# Fitting an antibody Fv to small, acid-soluble spore protein H

This site on small, acid-soluble spore protein H from Eubacteriales poses a problem of mixed chemistry. Acidic side chains lie among lysines and hydrophobic residues, so a binder has to cover the greasy parts while keeping nearby charges paired or solvated.

Target sequence: MDAARAQQIIESDQVIEVLHEGSPVWIEKVMDNNMAHVSYIHTKEEKDVPLYMLVEKELPKNFH

Starting Fv: VH: QVQLQESGPGLVQPSQSLSITCTVSGFSLNYKKVHWVRQSPGKGLEWLGVIFASGNPRYNAAFISRLSISKDNSKSQVFFKMNSLQTNDTAIYFCVRAVEYERGFGYWGQGTLVTVSA VL: DVLMTQTPLSLPVSLGDQASISCRSSQTLLLSNGVNLLEWYLQKPGQSPKLLIYKASDRASGVPDRFSGSGSGTDFTLKISRVEAADLGVYYCFQSYSKPYTFGGGTKLEIK

Predicted complex (target, then binder):
Amino acid sequence: MDAARAQQIIESDQVIEVLHEGSPVWIEKVMDNNMAHVSYIHTKEEKDVPLYMLVEKELPKNFH
Amino acid sequence: QVQLQESGPGLVQPSQSLSITCTVSGFSLNYKKVHWVRQSPGKGLEWLGVIFASGNPRYNAAFISRLSISKDNSKSQVFFKMNSLQTNDTAIYFCVRAVEYERGFGYWGQGTLVTVSA
Amino acid sequence: DVLMTQTPLSLPVSLGDQASISCRSSQTLLLSNGVNLLEWYLQKPGQSPKLLIYKASDRASGVPDRFSGSGSGTDFTLKISRVEAADLGVYYCFQSYSKPYTFGGGTKLEIK
């Protein structure tokens, strides 16, 4: 994703789920040089990762 | 050591504006967002809004017409302004920060009491 | 807005008793990744609230293991296995699933 979208996700009223290498993350901050600081939801690990490696989880196509 | 401290006017008359300053230390406002919460006898704890590291605010819709949150990163200060106060706005006002991994509000200011009285 | 309903409003106990506090949300707090965005806070008289539990069941740093959170979706419970004097105060549940974030009405844990 790009920096503008990552910032929209941080500021959203609803949680938008994000993956890094298949693992759920919180985007903590958009950084310079197309990086983001993330925290891994299921661990205590935090790290800086390239924005292009962050993937939004799309809404299901079939709604109930 | 993360600390937040509120400074407010104490007593405000109805229809006046409230201004509260939150001074932070042990972290940078360039990197962390700050939330505002109040506690009143009538409605308990209420989340009022947040200012993000970007400087963009987000408000509880119940307060959006009269609430403004801003900051000065170089002074380590967050500014809370609420217009058109009434007596039911009497509350303790807190500035609050989440813990990164836990995401819960682990860092609270001591709170500042604001009394709205005619 | 997500409504958070706590029961009971007041919970009188003797020291050493087990205490159980319920919180129900008007909508699910469960993310598709399995996390519940539900927290518990304790406020002692004259103090700011303190975080006890996050993600419905994870204890915050420094919180004793006699505090345990459970539940998922819309129904959550906080248990205190052996109440001590330091545990007295008002307990609040809280959701950060959607803005505006909302608190429960509180449960006062007090000596009977």
């Amino acid at each position: 994703m790009d920096a503008a979208r990552a910032q929209q996700i941080i500021e959203s009223d609803q949680v938008i789920e994000v993956l890094h290498e298949g693992s759920p993350v919180w985007i903590e901050k958009v950084m310079d040089n197309n990086m983001a600081h993330v925290s891994y939801i299921h661990t205590k690990e935090e790290k800086d990762v390239p924005l292009y490696m962050l993937v939004e989880k799309e809404l299901p196509k079939n709604f109930h | 050591q993360v600390q937040l401290q509120e400074s407010g006017p104490g007593l405000v008359q109805p229809s006046q504006s409230l201004s509260i300053t939150c001074t932070v230390s042990g972290f940078s406002l360039n990197y962390k967002k700050v939330h505002w919460v109040r506690q009143s006898p009538g409605k308990g704890l209420e989340w009022l809004g947040v200012i993000f590291a970007s400087g963009n605010p987000r408000y509880n819709a119940a307060f959006i017409s009269r609430l403004s949150i801003s900051k000065d990163n170089s002074k380590s200060q967050v500014f809370f302004k609420m217009n058109s106060l009434q007596t039911n706005d009497t509350a303790i006002y807190f500035c609050v920060r989440a813990v990164e991994y836990e995401r819960g509000f682990g860092y609270w200011g001591q709170g500042t009491l604001v009394t709205v009285s005619a | 807005d997500v409504l958070m309903t706590q029961t009971p409003l007041s919970l009188p106990v003797s020291l050493g008793d087990q205490a159980s506090i319920s919180c129900r949300s008007s909508q699910t707090l469960l993310l598709s990744n399995g996390v519940n965005l539900l927290e518990w806070y304790l406020q002692k008289p004259g103090q700011s609230p303190k975080l006890l539990i996050y993600k419905a069941s994870d204890r915050a740093s420094g919180v004793p293991d006699r505090f345990s959170g459970s539940g998922s979706g819309t129904d959550f419970t906080l248990k205190i296995s052996r109440v001590e004097a330091a545990d007295l105060g008002v307990y609040y549940c809280f959701q950060s699933y959607s803005k505006p974030y909302t608190f429960g009405g509180g449960t006062k844990l007090e000596i009977k």

All structures and binding outcomes here came from a model, and none was measured. Residues are numbered sequentially along each chain, with the binder's marked VH or VL. Each variant was built on the best design so far.

## 1. VH Phe52, VH Ser54 and VL Tyr97

The first variant had lysine in place of VH Phe52, alanine in place of VH Ser54 and lysine in place of VL Tyr97. Phe52 had rested on target Ile10 and Glu11, Ser54 had hydrogen-bonded to Glu11, and Tyr97 had grazed target Asp13 through Val15.

Together they were a large predicted loss for binding. No reliable pose emerged, and no single replacement could be blamed.

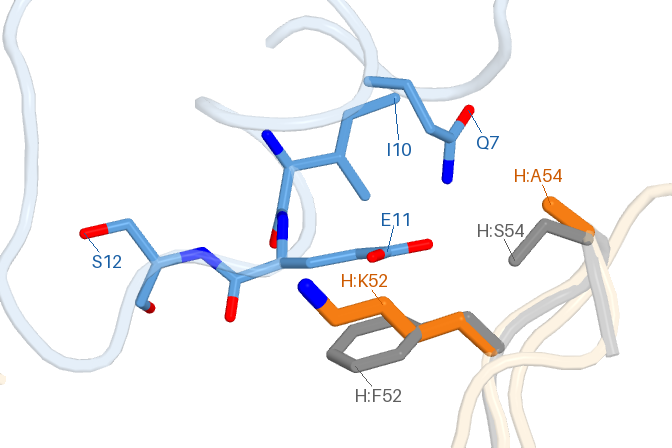
VH Lys52 and Ala54 overlaid on the earlier pose near target Ile10 and Glu11, with old side chains gray, new ones orange and target residues blue. Dashes in these pictures mark polar contacts in a single prediction; the text counts only contacts that most of the models share.

## 2. VH Phe52, Tyr101 and Arg103

Next came arginine in place of VH Phe52, phenylalanine in place of VH Tyr101 and isoleucine in place of VH Arg103. Tyr101 had lain against target Thr43 and Lys44, and Arg103 against Trp26.

Against the starting design, this variant lost heavily on predicted affinity. Phe101 and Ile103 both met Trp26, while Arg52 hydrogen-bonded to the Glu11 backbone but lacked the old ring's contact with Ile10. Uncovering that hydrophobic residue may have contributed.

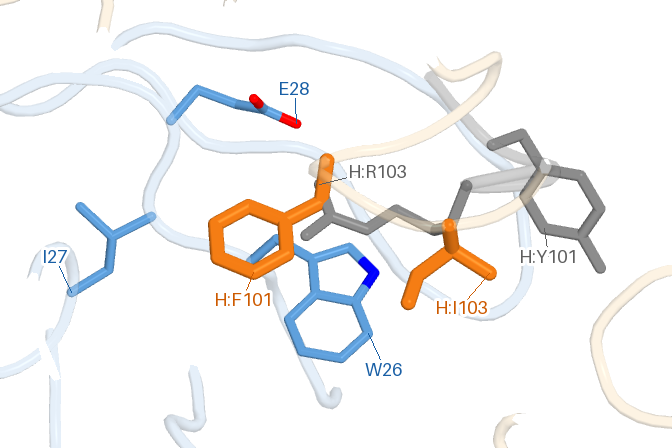
VH Phe101 and Ile103 near target Trp26 and Glu28, with the old binder overlaid on the new pose.

## 3. VH Tyr101

Aspartate in place of VH Tyr101 removed the ring that touched target Thr43 and Lys44.

This likely made a much looser binder, and the model could not place it confidently. A short carboxylate was presumably a poor substitute for a broad aromatic surface, even near a lysine.

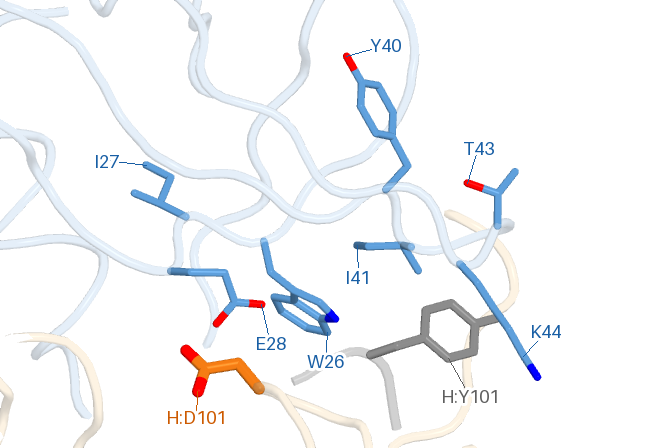
VH Asp101 overlaid on the earlier pose near target Thr43 and Lys44.

## 4. VH Asn56

Aspartate in place of VH Asn56 changed an amide that touched and hydrogen-bonded to target Glu11.

It was predicted to reduce affinity. The shape was similar, but a hydrogen-bond donor had become a negative charge beside another. Repulsion probably outweighed a new salt bridge from VH Arg58 to Glu11.

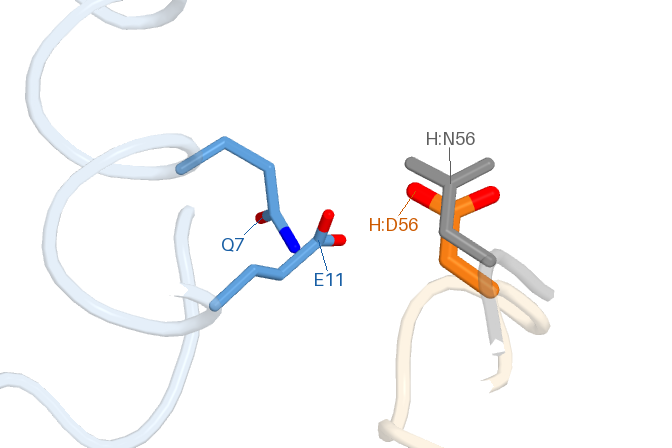
VH Asp56 with target Gln7 and Glu11.

## 5. VH Tyr101, VL Val35 and VL Leu37

This variant combined asparagine in place of VH Tyr101, alanine in place of VL Val35 and phenylalanine in place of VL Leu37. Tyr101 had touched target Thr43 and Lys44, Val35 had brushed Ile41 and His42, and Leu37 had sat against Trp26.

According to the prediction, it bound far worse than the starting design, with no dependable pose. Losing the tyrosine ring was one plausible cause among three.

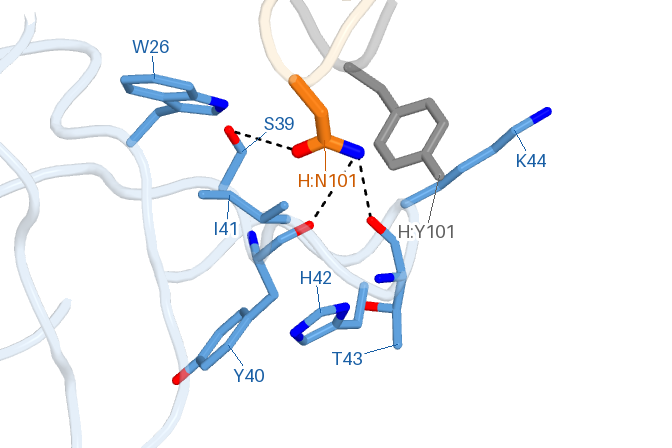
VH Asn101 near target Ile41, Thr43 and Lys44.

## 6. VH Lys33

Arginine in place of VH Lys33 kept the positive charge at a position with no consistent target contact.

It was a predicted gain for binding and was carried forward. Arg33 hydrogen-bonded to the backbone of target Glu28, probably because guanidinium reaches farther and offers more donors than lysine's amine.

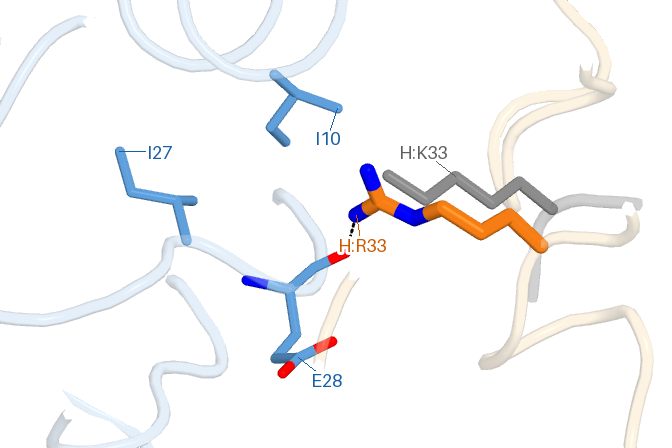
VH Arg33 with target Ile10, Ile27 and Glu28.

## 7. VH Tyr101

Glutamate went in place of VH Tyr101, which by now lay across target Trp26, Ile27 and Glu28.

Against the best design so far, the variant lost badly on computed affinity and had no trustworthy pose. As with aspartate, an acid seemed unable to replace the ring's packing, and Glu28 may also have repelled it.

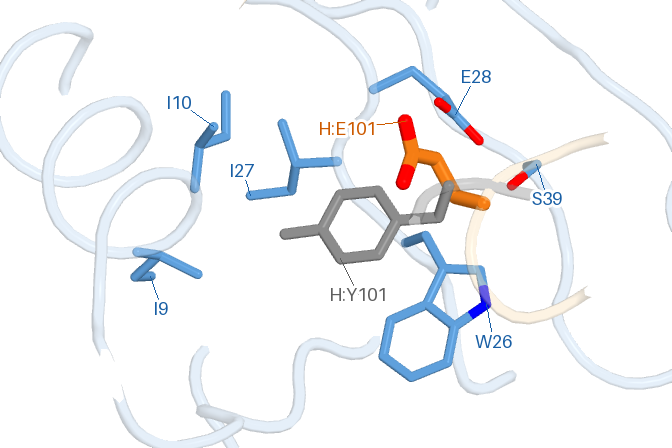
VH Glu101 overlaid on the earlier pose near target Trp26, Ile27 and Glu28.

## 8. VH Arg58

Asparagine in place of VH Arg58 removed a salt bridge to target Asp13 and a hydrogen bond to the Glu11 backbone.

The binder was likely neither tighter nor looser, and Arg58 stayed. Asn58 only skimmed Glu11. Perhaps the old bonds had barely repaid the cost of stripping water from the charges.

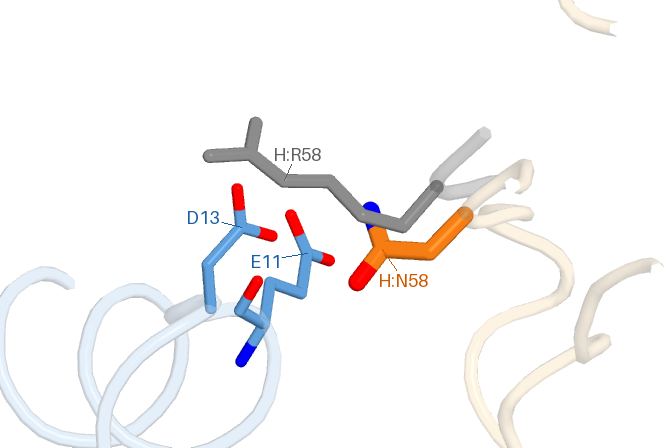
VH Asn58 with target Glu11 and Asp13.

## 9. VH Asn56, Tyr101 and Arg103

Here VH had valine in place of Asn56, arginine in place of Tyr101 and methionine in place of Arg103. Asn56 had bonded to target Glu11, Tyr101 had covered Trp26 through Glu28, and Arg103 had touched Trp26.

The set was predicted to reduce affinity sharply. Val56 still touched Glu11 but could not hydrogen-bond to it, while Arg101 and Met103 packed only against Trp26. The missing bond and narrower coverage may both have mattered.

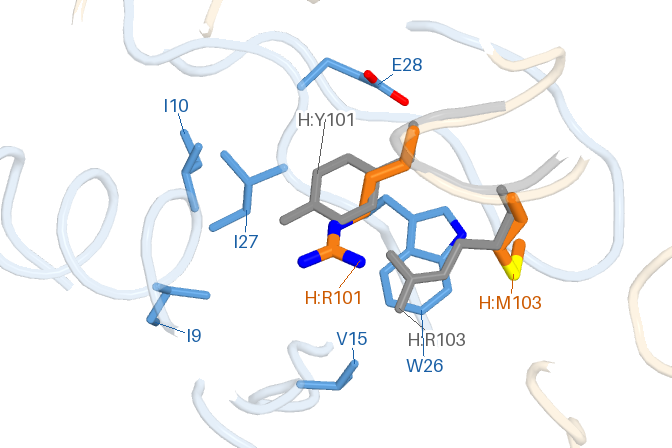
VH Arg101 and Met103 near target Trp26, Ile27 and Glu28.

## 10. VH Glu100

Threonine went in place of VH Glu100, which had leaned on and hydrogen-bonded to target Trp26.

According to the prediction, this variant bound better, and it became the best design so far. Thr100 packed against target Lys44 and made a backbone hydrogen bond to Ser39. Shedding a charge probably helped, since Glu100 had sat close to target Glu46 in the starting pose.

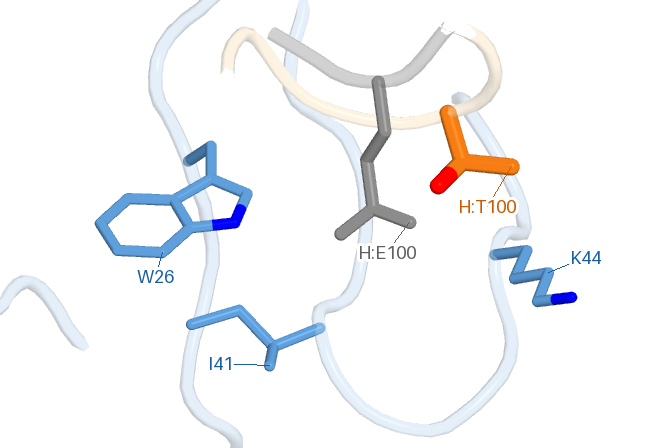
VH Thr100 with target Trp26, Ile41 and Lys44.

## 11. VH Arg103, VL Leu30 and VL Tyr97

This variant had glutamine in place of VH Arg103, glutamine in place of VL Leu30 and valine in place of VL Tyr97. Arg103 had touched target Trp26, Leu30 had no regular partner, and Tyr97 had grazed Asp13 through Val15.

The combination was a large predicted loss for binding. Gln103 scarcely reached Trp26, Gln30 stayed clear of the target, and Val97 formed a backbone hydrogen bond with Val15. These modest differences did not explain so large a drop.

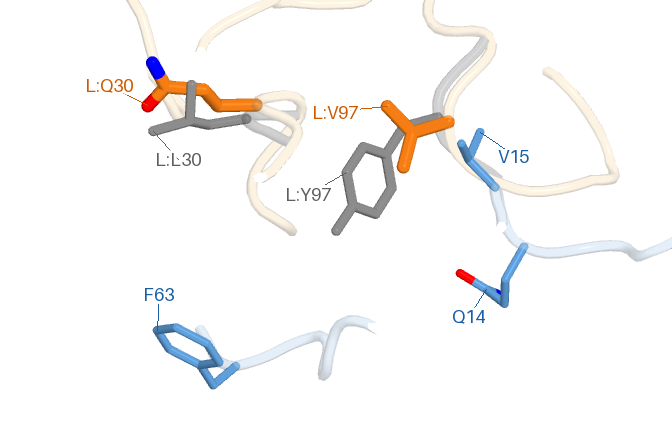
VL Val97 and Gln30 with target Gln14, Val15 and Phe63.

## 12. VL Tyr97

Valine in place of VL Tyr97, the ring that grazed target Asp13 through Val15, was then tried alone.

It tied with the best design so far on predicted affinity and was not kept. The backbone bond to Val15 reappeared without evident benefit. The ring seemed dispensable, so the previous loss probably involved the other replacements.

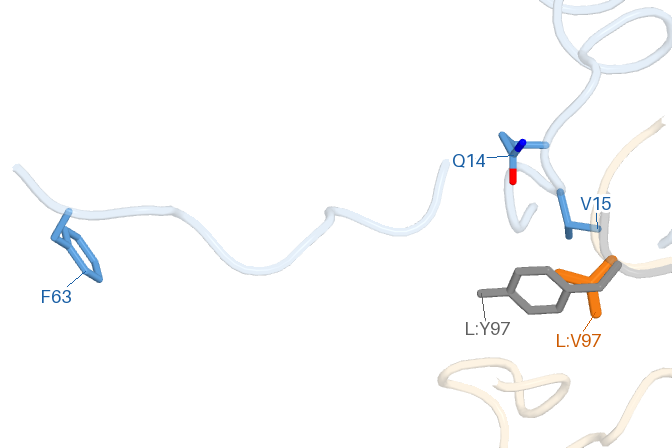
VL Val97 with target Gln14, Val15 and Phe63.

## 13. VH Arg103, VH Gly106 and VL Tyr97

Glutamine in place of VH Arg103 and valine in place of VL Tyr97 returned, now with leucine in place of VH Gly106. Arg103 had touched target Trp26, Tyr97 had made only glancing contact, and Gly106 had no stable partner.

The trio likely made a tighter binder, and all three were carried forward. None of the new side chains did more than brush the target, but the pose shifted. VH Lys32 gained a salt bridge to target Glu28 and VH Arg33 settled against Trp26, while some contacts with target Gln7 and Glu11 disappeared. The benefit may have been indirect, through the shape of CDR-H3, though Leu106 was never tested alone.

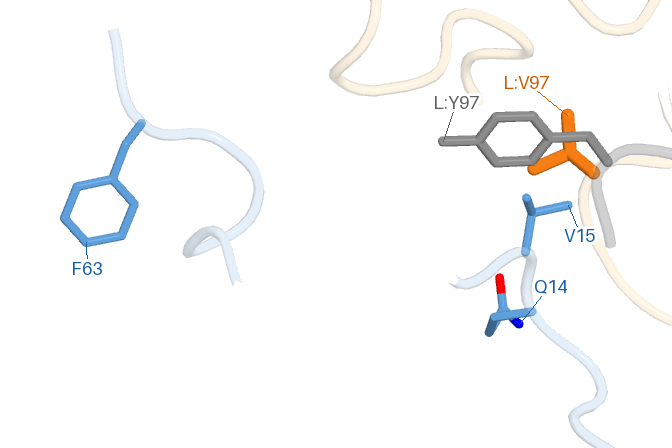
VL Val97 in this variant, with target Gln14, Val15 and Phe63.

## 14. VH Ser28

Aspartate went in place of VH Ser28, which had no lasting target contact.

It was predicted to preserve affinity, and the serine stayed. Asp28 found no partner either, so its charge was presumably too distant to matter.

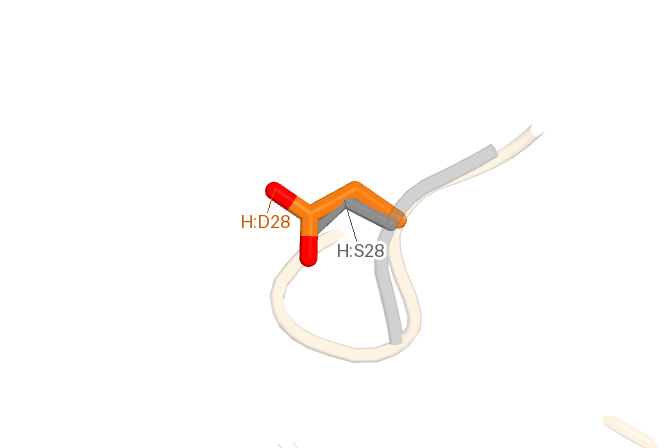
VH Asp28, with no target residue near enough to draw.

## 15. VH Thr100, VL Leu31 and VL Lys99

This variant had leucine in place of VH Thr100, arginine in place of VL Leu31 and glutamate in place of VL Lys99. Thr100 had rested on target Ile41 and Lys44, and Leu31 on Val15. Lys99 had lain along Asp13, bonding to its backbone and that of Ser12.

According to the prediction, it bound much worse than the best design so far, with no convincing pose. An acid beside Asp13, a charge against Val15 and extra bulk at VH 100 were all possible causes.

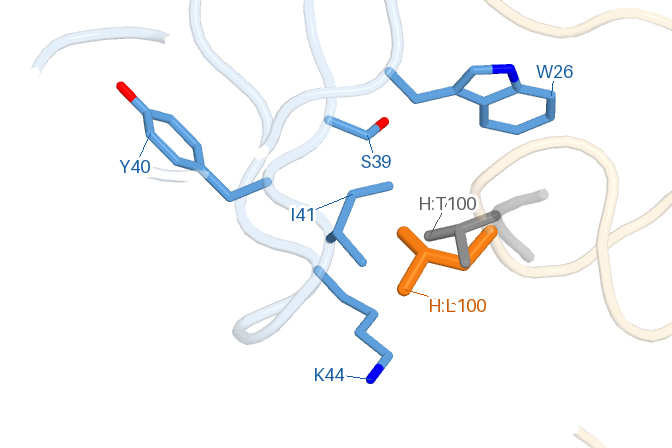
VH Leu100 overlaid on the earlier pose near target Ile41 and Lys44.

## 16. VH Arg33

Lysine in place of VH Arg33 reversed an earlier replacement. The arginine had by now been packing against target Trp26, hydrogen-bonding to the Ile27 backbone and forming a salt bridge with Glu28.

The reversal was a large predicted loss for binding. Lys33 held no steady contact, and the pose moved, costing VH Thr100 and Tyr101 some packing. Charge alone was apparently insufficient without arginine's flat, multi-donor head.

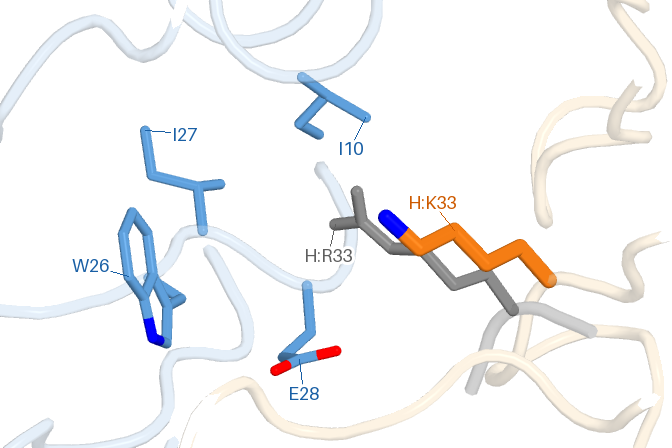
VH Lys33 with target Trp26, Ile27 and Glu28.

## 17. VH Asn30

Tryptophan went in place of VH Asn30, which had hydrogen-bonded to target Lys29 through both backbone and side chain.

The variant tied with the best design so far on predicted affinity and was not kept. Trp30 retained the backbone bond and packed against Lys29, while VH Tyr31 lost its contact there, which suggested an even trade.

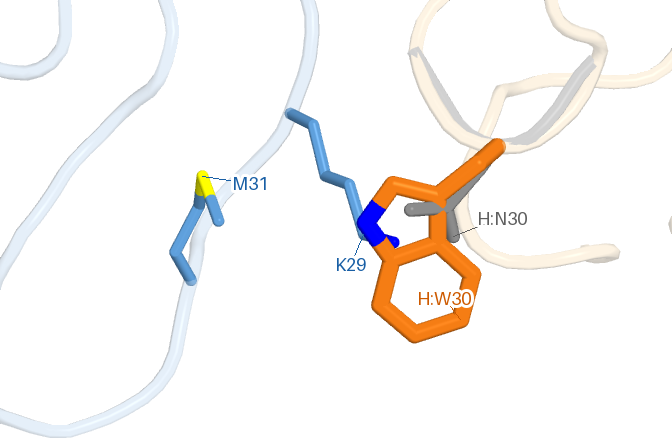
VH Trp30 with target Lys29 and Met31.

## What this target wants

The best design overall was variant 13, carrying VH Arg33, Thr100, Gln103 and Leu106 with VL Val97. It had a confidently modelled interface and was predicted to bind far better than the start.

Final Fv: VH: QVQLQESGPGLVQPSQSLSITCTVSGFSLNYKRVHWVRQSPGKGLEWLGVIFASGNPRYNAAFISRLSISKDNSKSQVFFKMNSLQTNDTAIYFCVRAVTYEQGFLYWGQGTLVTVSA VL: DVLMTQTPLSLPVSLGDQASISCRSSQTLLLSNGVNLLEWYLQKPGQSPKLLIYKASDRASGVPDRFSGSGSGTDFTLKISRVEAADLGVYYCFQSVSKPYTFGGGTKLEIK

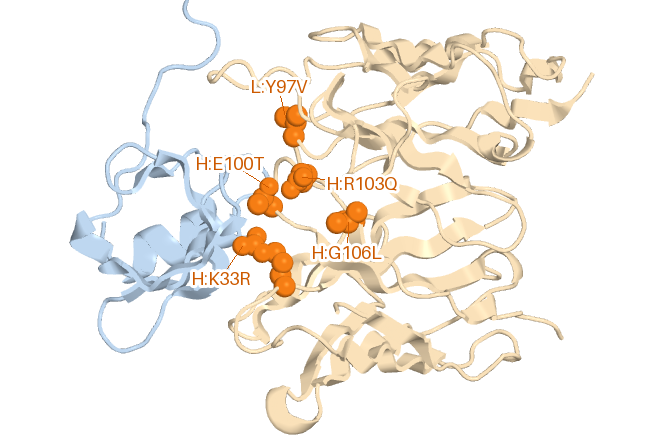
The final complex, with the target pale blue, the binder pale orange and side chains that differ from the start as orange spheres.

The predictions favored arginine at VH 33, engaging the target strand from Trp26 to Glu28, and a small neutral threonine at VH 100, against Ile41 and Lys44. They also favored keeping VH Tyr101, which finally covered target Val15, Trp26 and Ile41, and a neutral hydrogen-bond donor at VH 56 for Glu11. The case for VH Phe52 on target Ile10, VL Leu31 on Val15 and VL Lys99 on Asp13 was weaker, since those were only replaced in groups.

The predictions disfavored acids at VH 56, 100 and 101, and lysine at VH 33. VH 28, 30 and 58 and VL 97 each tolerated the single replacement tried alone there, so a contact gained or lost did not always change predicted affinity.